# Design review: an antibody Fv against a Hymenobacter STAS/SEC14 domain-containing protein

Target sequence: MPIALLSTSEVLDLYHDEENDWLYLDWKGALELANVQEDCQHILTYIGRLGTKKALNDNSHITKISWELVKWVADVYLPATARAGMACVAWVHSQALECRSDVELLLPVADSRPPLLSMFDDVAAAYAWLRSVRLPAAPARR

Starting Fv: VH: QVQLVQSGAELKKPGSSVKVSCKASGYAIELYGTNWVKQAPGQGLEWIGRIFALLGLAHYNQDFKDKATLTVDKSTNTAYMELSSLRSEDTAVYYCARNEHRYLDDWGQGTLVTVSS VL: DIQMTQSPSTLSASVGDRVTITCKASENINNFLSWYQQKPGKAPKLLIYGASSLQTGVPSRFSGSGSGTDFTLTISSLQPDDFATYYCGQFNSRVVTFGQGTKVEVK

Folding the sequences together gives this model.
């Protein structure tokens, strides 16, 4: 299974799953807004450069996350991923209950807007679902 | 082919402002960081700041927070740096440079700004 | 801010020489150090990123090493095209800083 490491930081290991043609995001530790924003810039660059339309967002190793960060992800980052070409995200929850609760509260919403987001308790379920998703005809880039 | 083309040299009087452009080709400018670097005559490189337009993020060297303003016009694929309240010490070549990750991988040709009375 | 100190400031060398330039960071920057080459009247050009990764199109005589605070750029056999000024730059935080530069000139 060819998974290529694209970049690494204190809080993120970013991979391209070449067989499935998606990004795998392995977040870890206690996340702070500034560190996450920096890695998000690189993720957006890779989405645009690689043209990948799917991502597996693995939060299972996150130990702490703030309300401010989750709100920024919901309001700013996720819409930006769609503008960069992301169609579909499988989101694996943190095992930390506080982190999980904030994500569920802030992302509860009407799912008609890209990217299509689905949430899972473990990577295996997320992986299986993400492989199964049939994407509609690719929207024209703007 | 990745390319950054900057606007031409400027001759300015003290107290005025200047807006330098940096037009990107071969990539969508809002998906990369665009950095600005100052090089005074005979001197080294000094980072001014960076903008990542898709996320609305701009970061500045503390020394330039009241001097430089960075913007991006995605419809023309062009980044801009405006320098205000020009003084003689602002005389320099100014470069734009993009970052793919934590390094400046492509640079514009530079814009000479000369401030003299 | 993280300060970057290069040595030497100026280096006289002949074609064929092995050239070594060092760069020291005032605090740990992991491997987020790059090396740039600049010739008079031209923009800087990226040579090495991530302390040791060679940028596409850069000759293999250039190599980088180090991590943490101490970094080295090596030119294994200096060529006429290599007479230039070299800068290290760190990008460990949202602020970028450069060394003061090392001019490599003809002996």

## The site

The site was mostly helical. Target residues A34 to R49 presented a largely polar face, including E38, Q41, H42 and T45, while target L44, W72, V76, Y77, A80 and A84 formed a more hydrophobic patch.

In the starting Fv, CDR-H2 covered that patch and its rim with VH F52, L54, L55 and L57. VH L31 and Y32 met target T45, and salt bridges joined VH R50 to target E38 and VH E100 to target R49. Residues are numbered sequentially along each chain, without an antibody numbering scheme.

All structures and binding effects described here came from computation, and none was measured. Each candidate was made from the parent sequence, meaning the best design at that point, and compared with it.

## CDR-H3 and CDR-H2 along the polar face

Relative to the parent sequence, VH N99G made the Fv a far poorer predicted binder. The asparagine, in CDR-H3, had only grazed target H42, and the glycine candidate could not be placed reliably on the target. So light a contact hardly explains the loss, although removing the side chain may have left the loop too flexible.

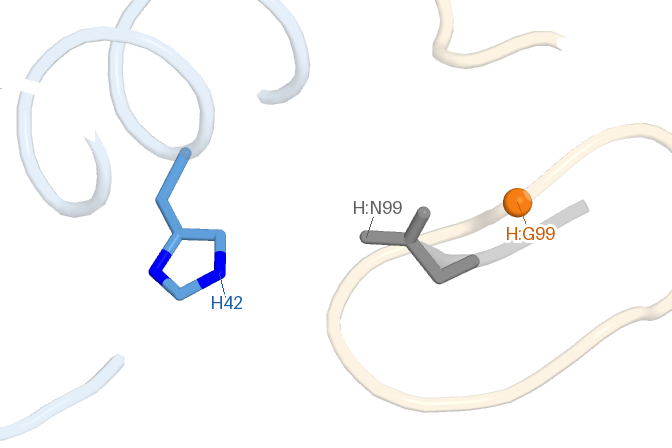
VH N99G near target H42, with the old side chain in gray, the new residue in orange and the target in blue. Only one of the repeated predictions is pictured each time, with dashes for its possible hydrogen bonds; the discussion ignores those that don't recur across predictions.

With VH L57K, the Fv was predicted to bind much less strongly. The leucine had rested against target Q37 and Q41, and no dependable binding mode emerged with lysine. Although both target residues are polar, their methylene groups offer a packing surface, which may have suited a branched hydrocarbon better than a flexible, charged chain.

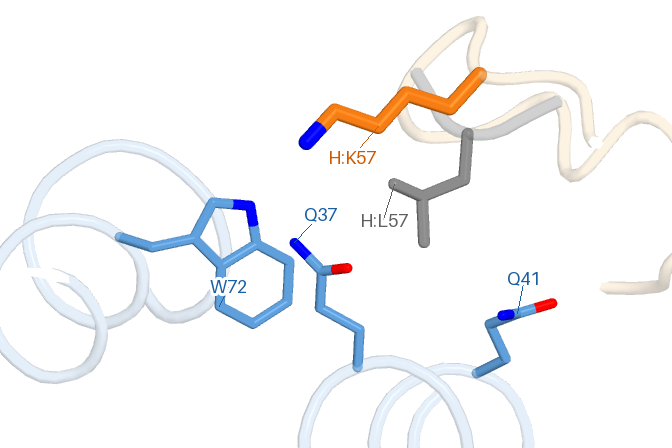
VH L57K laid onto the parent pose, with target Q37, Q41 and W72.

The computed consequence of VH F52R/VL R94K was greatly weakened binding. VH F52 had packed against target Q41 and L44, and VL R94, in CDR-L3, against target A34. The new complex was too uncertain to read. Putting a charge beside target L44 was chemically the harsher change, but neither replacement was tested alone.

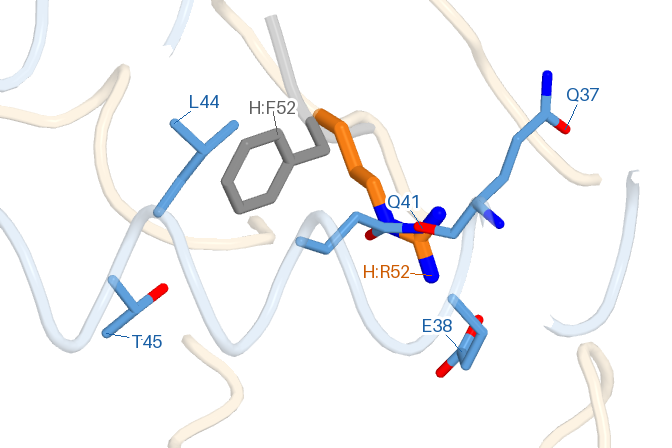
VH F52R laid onto the parent pose, with target Q37, E38, Q41, L44 and T45.

VH R102L gave a much poorer modelled binder than the parent sequence. The arginine had lain against target E38, whereas the leucine candidate found no convincing position. Even without a salt bridge, a positive side chain able to donate hydrogen bonds probably matched the acidic surface at target E38 and D39 better than leucine did.

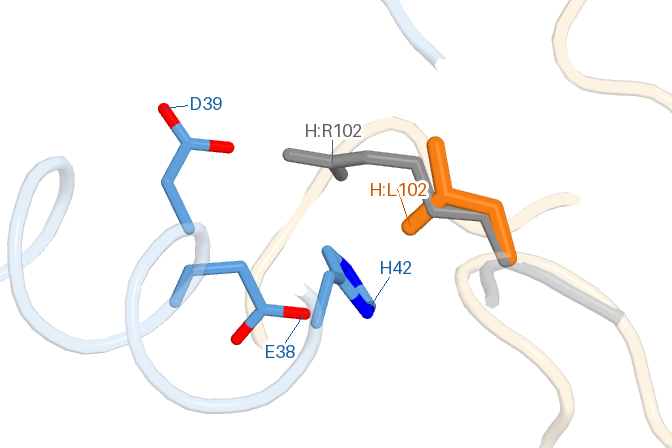
VH R102L laid onto the parent pose, with target E38, D39 and H42.

## CDR-H2 at the hydrophobic patch

Carrying VH L54F, the Fv was expected to bind far less strongly. The leucine had fitted against target L44 and R83, and the phenylalanine's contacts could not be established. Both side chains are hydrophobic, so shape was the likelier problem: a broad, rigid ring may not have fitted the space that leucine occupied.

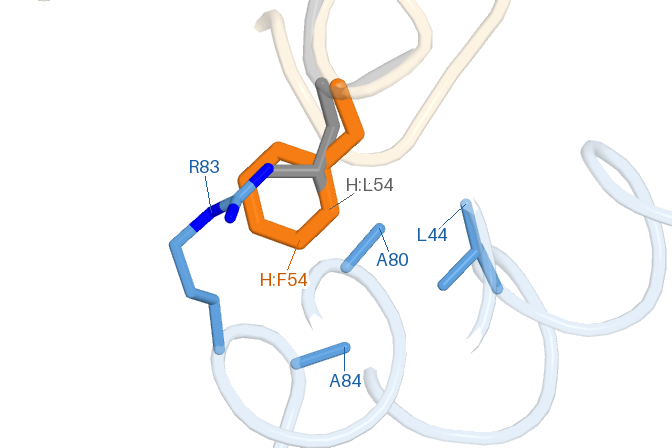
VH L54F with target L44, A80, R83 and A84.

For VH L55E, the predicted result was sharply weakened binding. The leucine had reached into the patch, touching target C40, Q41, L44, W72 and Y77. The glutamate candidate yielded no trustworthy complex. A carboxylate in the same place would have had to shed water among largely nonpolar neighbours, a plausible reason for the loss.

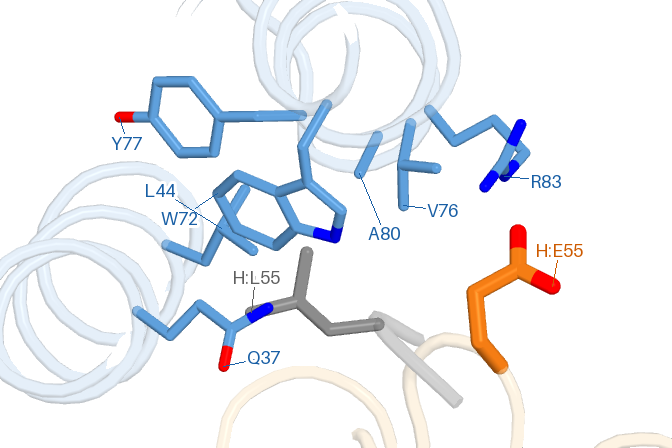
VH L55E laid onto the parent pose, with target residues including L44, W72, V76 and Y77.

Compared with the parent sequence, VH L54K/L55I was a far poorer binder in the prediction. The two leucines had shared target L44, with VH L54 also reaching target R83 and VH L55 the target's W72 and Y77. The candidate's placement was unresolved. Lysine may have been repelled by target R83, and isoleucine branches closer to the backbone than leucine, but this pair could not separate the two effects.

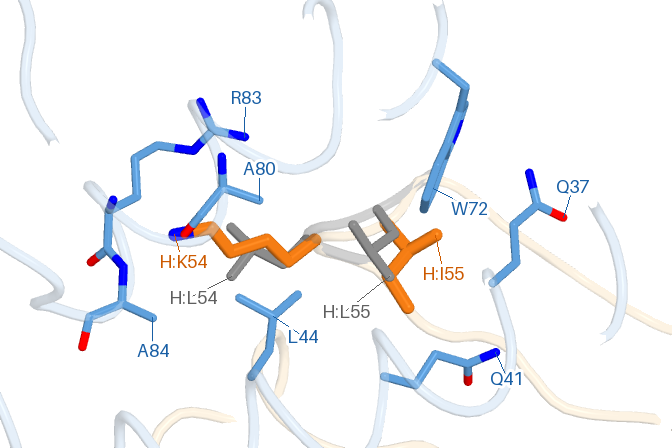
VH L54K/L55I laid onto the parent pose, with target residues including L44, W72, R83 and A84.

After VH L55W, the Fv was modelled as binding much less strongly. Leucine's packing against target L44, W72 and Y77 gave way to no well-defined arrangement. Tryptophan offered plenty of nonpolar surface, so the result suggested that this part of the patch had little room for extra bulk.

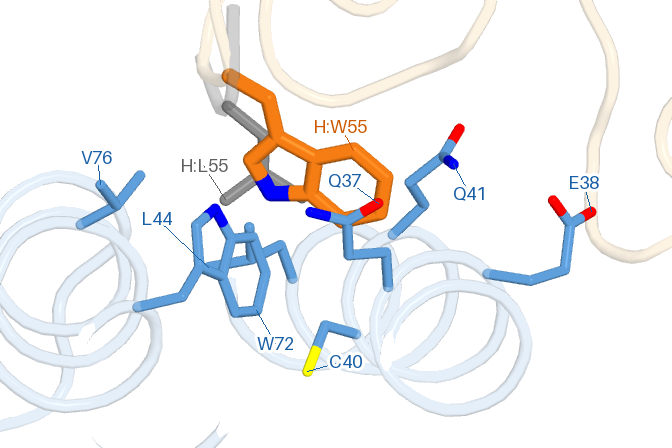
VH L55W laid onto the parent pose, with target residues including C40, Q41, L44 and W72.

## CDR-H1, CDR-H2 and the rim of the patch

VH I29L/F52D led to a large drop in predicted binding. VH I29 had made no consistent contact with the target, while the VH F52 ring had covered target Q41 and L44. No reliable contacts could be assigned afterwards. A short, charged aspartate probably could not replace that packing, though an effect of VH I29L on the shape of CDR-H1 could not be excluded.

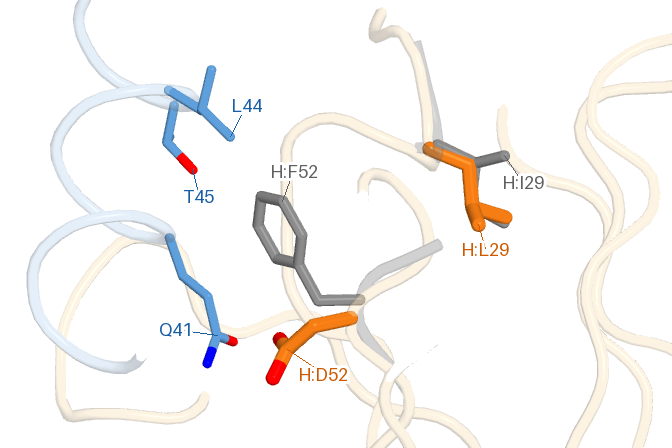
VH I29L/F52D laid onto the parent pose, with target Q41, L44 and T45.

Against the parent sequence, VH Y32L/F52L made a much poorer computed binder. It removed two rings, one from against target T45 and the other from against target Q41 and L44, and left the binding geometry in doubt. Hydrophobicity alone was apparently insufficient at one or both positions, perhaps because flat rings lay better along the helix.

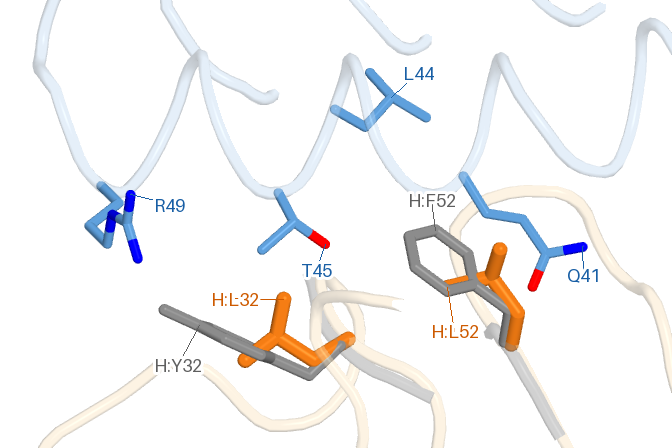
VH Y32L/F52L laid onto the parent pose, with target Q41, L44, T45 and R49.

With VH L54Q/VL R94L, the Fv was expected to hold the target far less strongly. The old side chains had met target L44 and R83 and target A34, respectively, and the new ones could not be located with confidence. Glutamine brought a polar amide to a hydrophobic contact, while leucine removed a charge from CDR-L3. Either could have contributed.

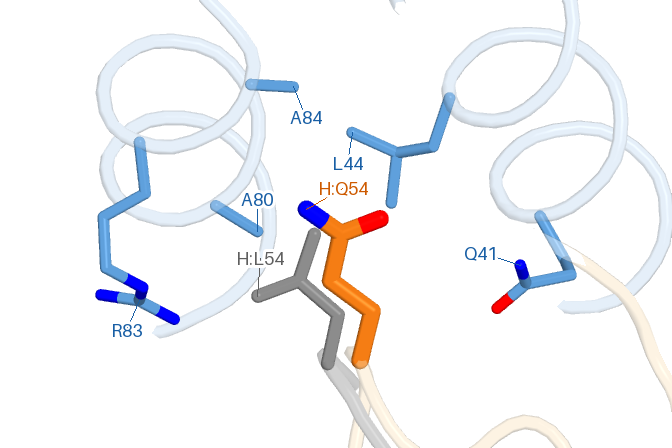
VH L54Q with target Q41, L44, A80, R83 and A84.

The modelled effect of VH L57Q was greatly weakened binding. Glutamine could in principle have hydrogen-bonded to target Q37 or Q41, where leucine had packed, but no credible complex emerged. Since a neutral polar residue fared badly here, as lysine had, the loss of nonpolar packing seemed a better explanation than charge alone. The starting Fv remained the parent sequence.

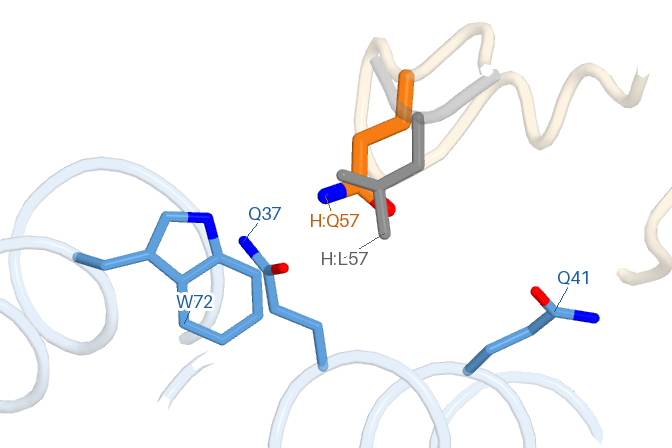
VH L57Q with target Q37, Q41 and W72.

## CDR-L1 and the target's N-terminal loop

Relative to the parent sequence, VL F32Y made a better predicted binder and was carried forward. The phenylalanine had only brushed target T8, whereas the tyrosine lightly touched target T8, S9 and E10. Elsewhere, VH R102 gained a salt bridge with target E38. Adding a hydroxyl while keeping the ring plausibly suited this polar stretch, although such faint contacts did not fully explain the gain.

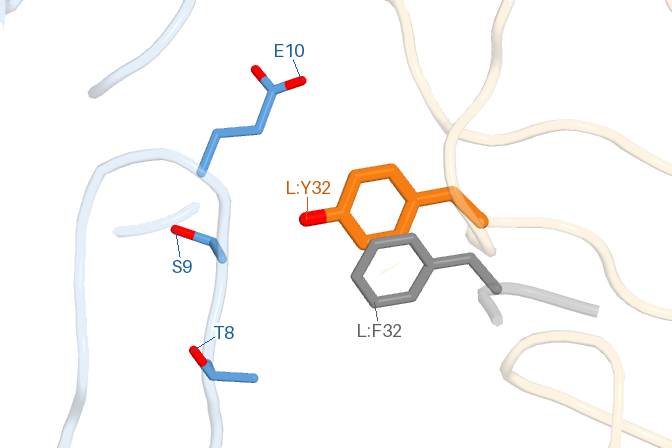
VL F32Y with target T8, S9 and E10.

## The VH loops from target E38 to the hydrophobic patch

Once VH N99Q was added, the Fv was predicted to bind more strongly, and this candidate became the parent sequence. In the preceding design, the asparagine had scarcely reached target E38. Glutamine, longer by one methylene, formed a hydrogen bond to it, so extra reach with the same amide chemistry was the likely benefit. The gain came despite the loss of the salt bridge between VH R102 and target E38.

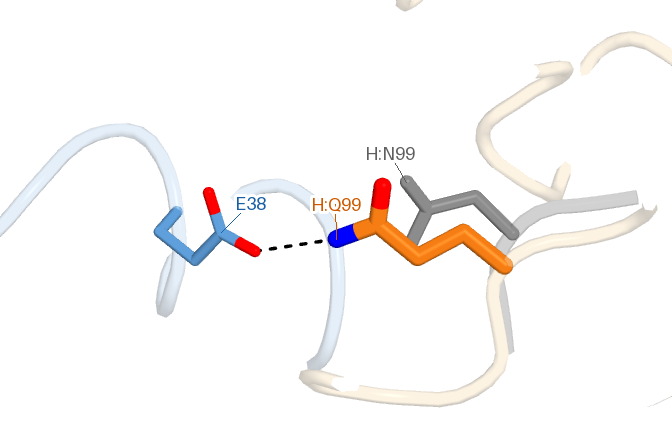
VH N99Q with target E38.

The computed consequence of VH L55I, now tested alone, was much weaker binding, and it was dropped. Leucine had packed against target Q41, L44, W72 and Y77, of which isoleucine kept only W72. VH L54 shifted from target A84 to A80, VH L31 lost target G48, and VH R102 traded its packing against target E38 for a salt bridge. Because the two side chains are isomers, the position of the branch probably decided how well they fitted the patch.

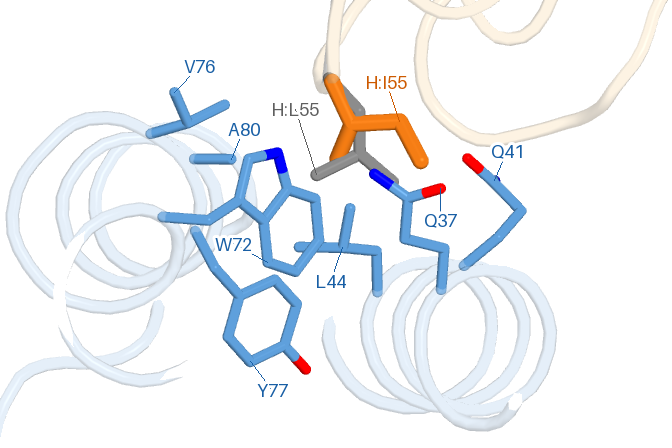
VH L55I with target residues including Q41, L44, W72 and Y77.

VH F52Y/H101G produced a better modelled binder than the parent sequence, and both replacements were kept. VH Y52 preserved the ring's contact with target Q41 and added packing and a hydrogen bond with target E38. VH G101 gave up histidine's packing against target H42 but bonded to it through the backbone. VH E100 also gained a hydrogen bond to target H42, while VH Q99 lost its bond to target E38. The hydroxyl suited the carboxylate, and glycine may have let CDR-H3 settle closer, but neither replacement could be credited separately.

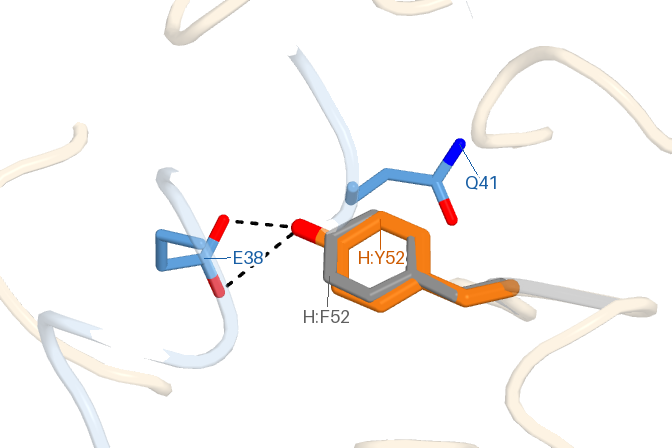
VH F52Y with target E38 and Q41.

With VH L55T, the Fv was expected to bind far less strongly, so the parent sequence stood. Threonine lost leucine's contacts with target Q41, L44, W72 and Y77 and rested only against target V76. VH Q99 regained its hydrogen bond to target E38, which did not make up the difference. Smaller, polar and branched near the backbone like isoleucine, threonine probably left the patch poorly filled.

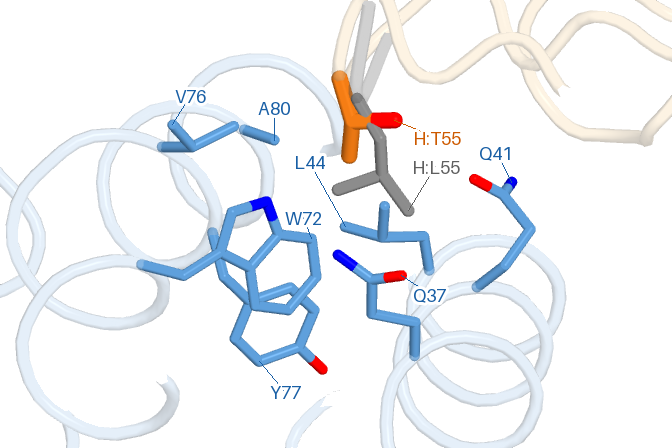
VH L55T with target residues including L44, W72, V76 and Y77.

## The whole interface

The best design combined VH F52Y/N99Q/H101G with VL F32Y. It was predicted to bind far better than the starting Fv, and its interface was modelled with confidence.

Final Fv: VH: QVQLVQSGAELKKPGSSVKVSCKASGYAIELYGTNWVKQAPGQGLEWIGRIYALLGLAHYNQDFKDKATLTVDKSTNTAYMELSSLRSEDTAVYYCARQEGRYLDDWGQGTLVTVSS VL: DIQMTQSPSTLSASVGDRVTITCKASENINNYLSWYQQKPGKAPKLLIYGASSLQTGVPSRFSGSGSGTDFTLTISSLQPDDFATYYCGQFNSRVVTFGQGTKVEVK

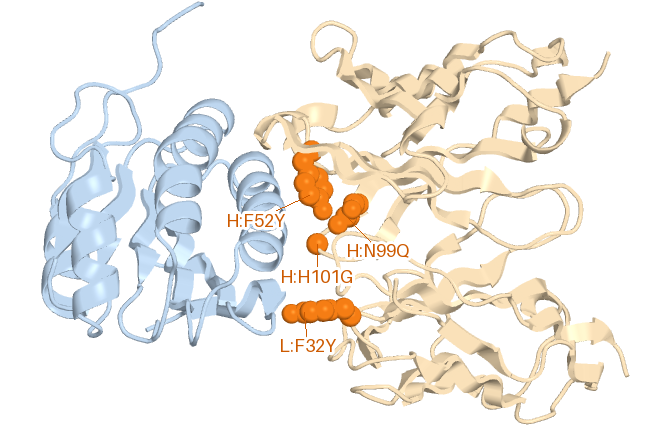
The final complex, with the target in pale blue, the Fv in pale orange and the side chains that differ from the start as orange spheres.

At the hydrophobic patch and its rim, the predictions favored keeping the CDR-H2 leucines. VH L55, against target Q41, L44, W72 and Y77, was the clearest case, since glutamate, tryptophan, threonine and even isoleucine were all far worse. Leucine was also preferred at VH 54, against target L44, R83 and A84, and at VH 57, against target Q37.

Along the polar face, they favored hydrogen bonding and complementary charge. Target E38 was met by VH R50, Y52 and R102, target H42 by VH E100 and the backbone of VH G101, and target R49 by VH E100 and Y32. The VH L31 backbone bonded to target Q41 and T45. VH Y52 and G101 were supported only as a pair, and glutamine was favored at VH 99 although its hydrogen bond did not persist. At the target's N-terminal loop, tyrosine was preferred at VL 32, where it finally packed against target S9 and bonded to the backbone of target E10, a residue also engaged by VL N30.

The predictions argued against charged, polar or differently shaped substitutes for the CDR-H2 leucines, against glycine at VH 99 and against leucine at VH 102. Every candidate lacking a ring at VH 52 also fared badly, though each carried a second replacement. Overall, they favored an intact leucine core surrounded by hydroxyls, amides and backbone groups placed to reach the target's polar residues.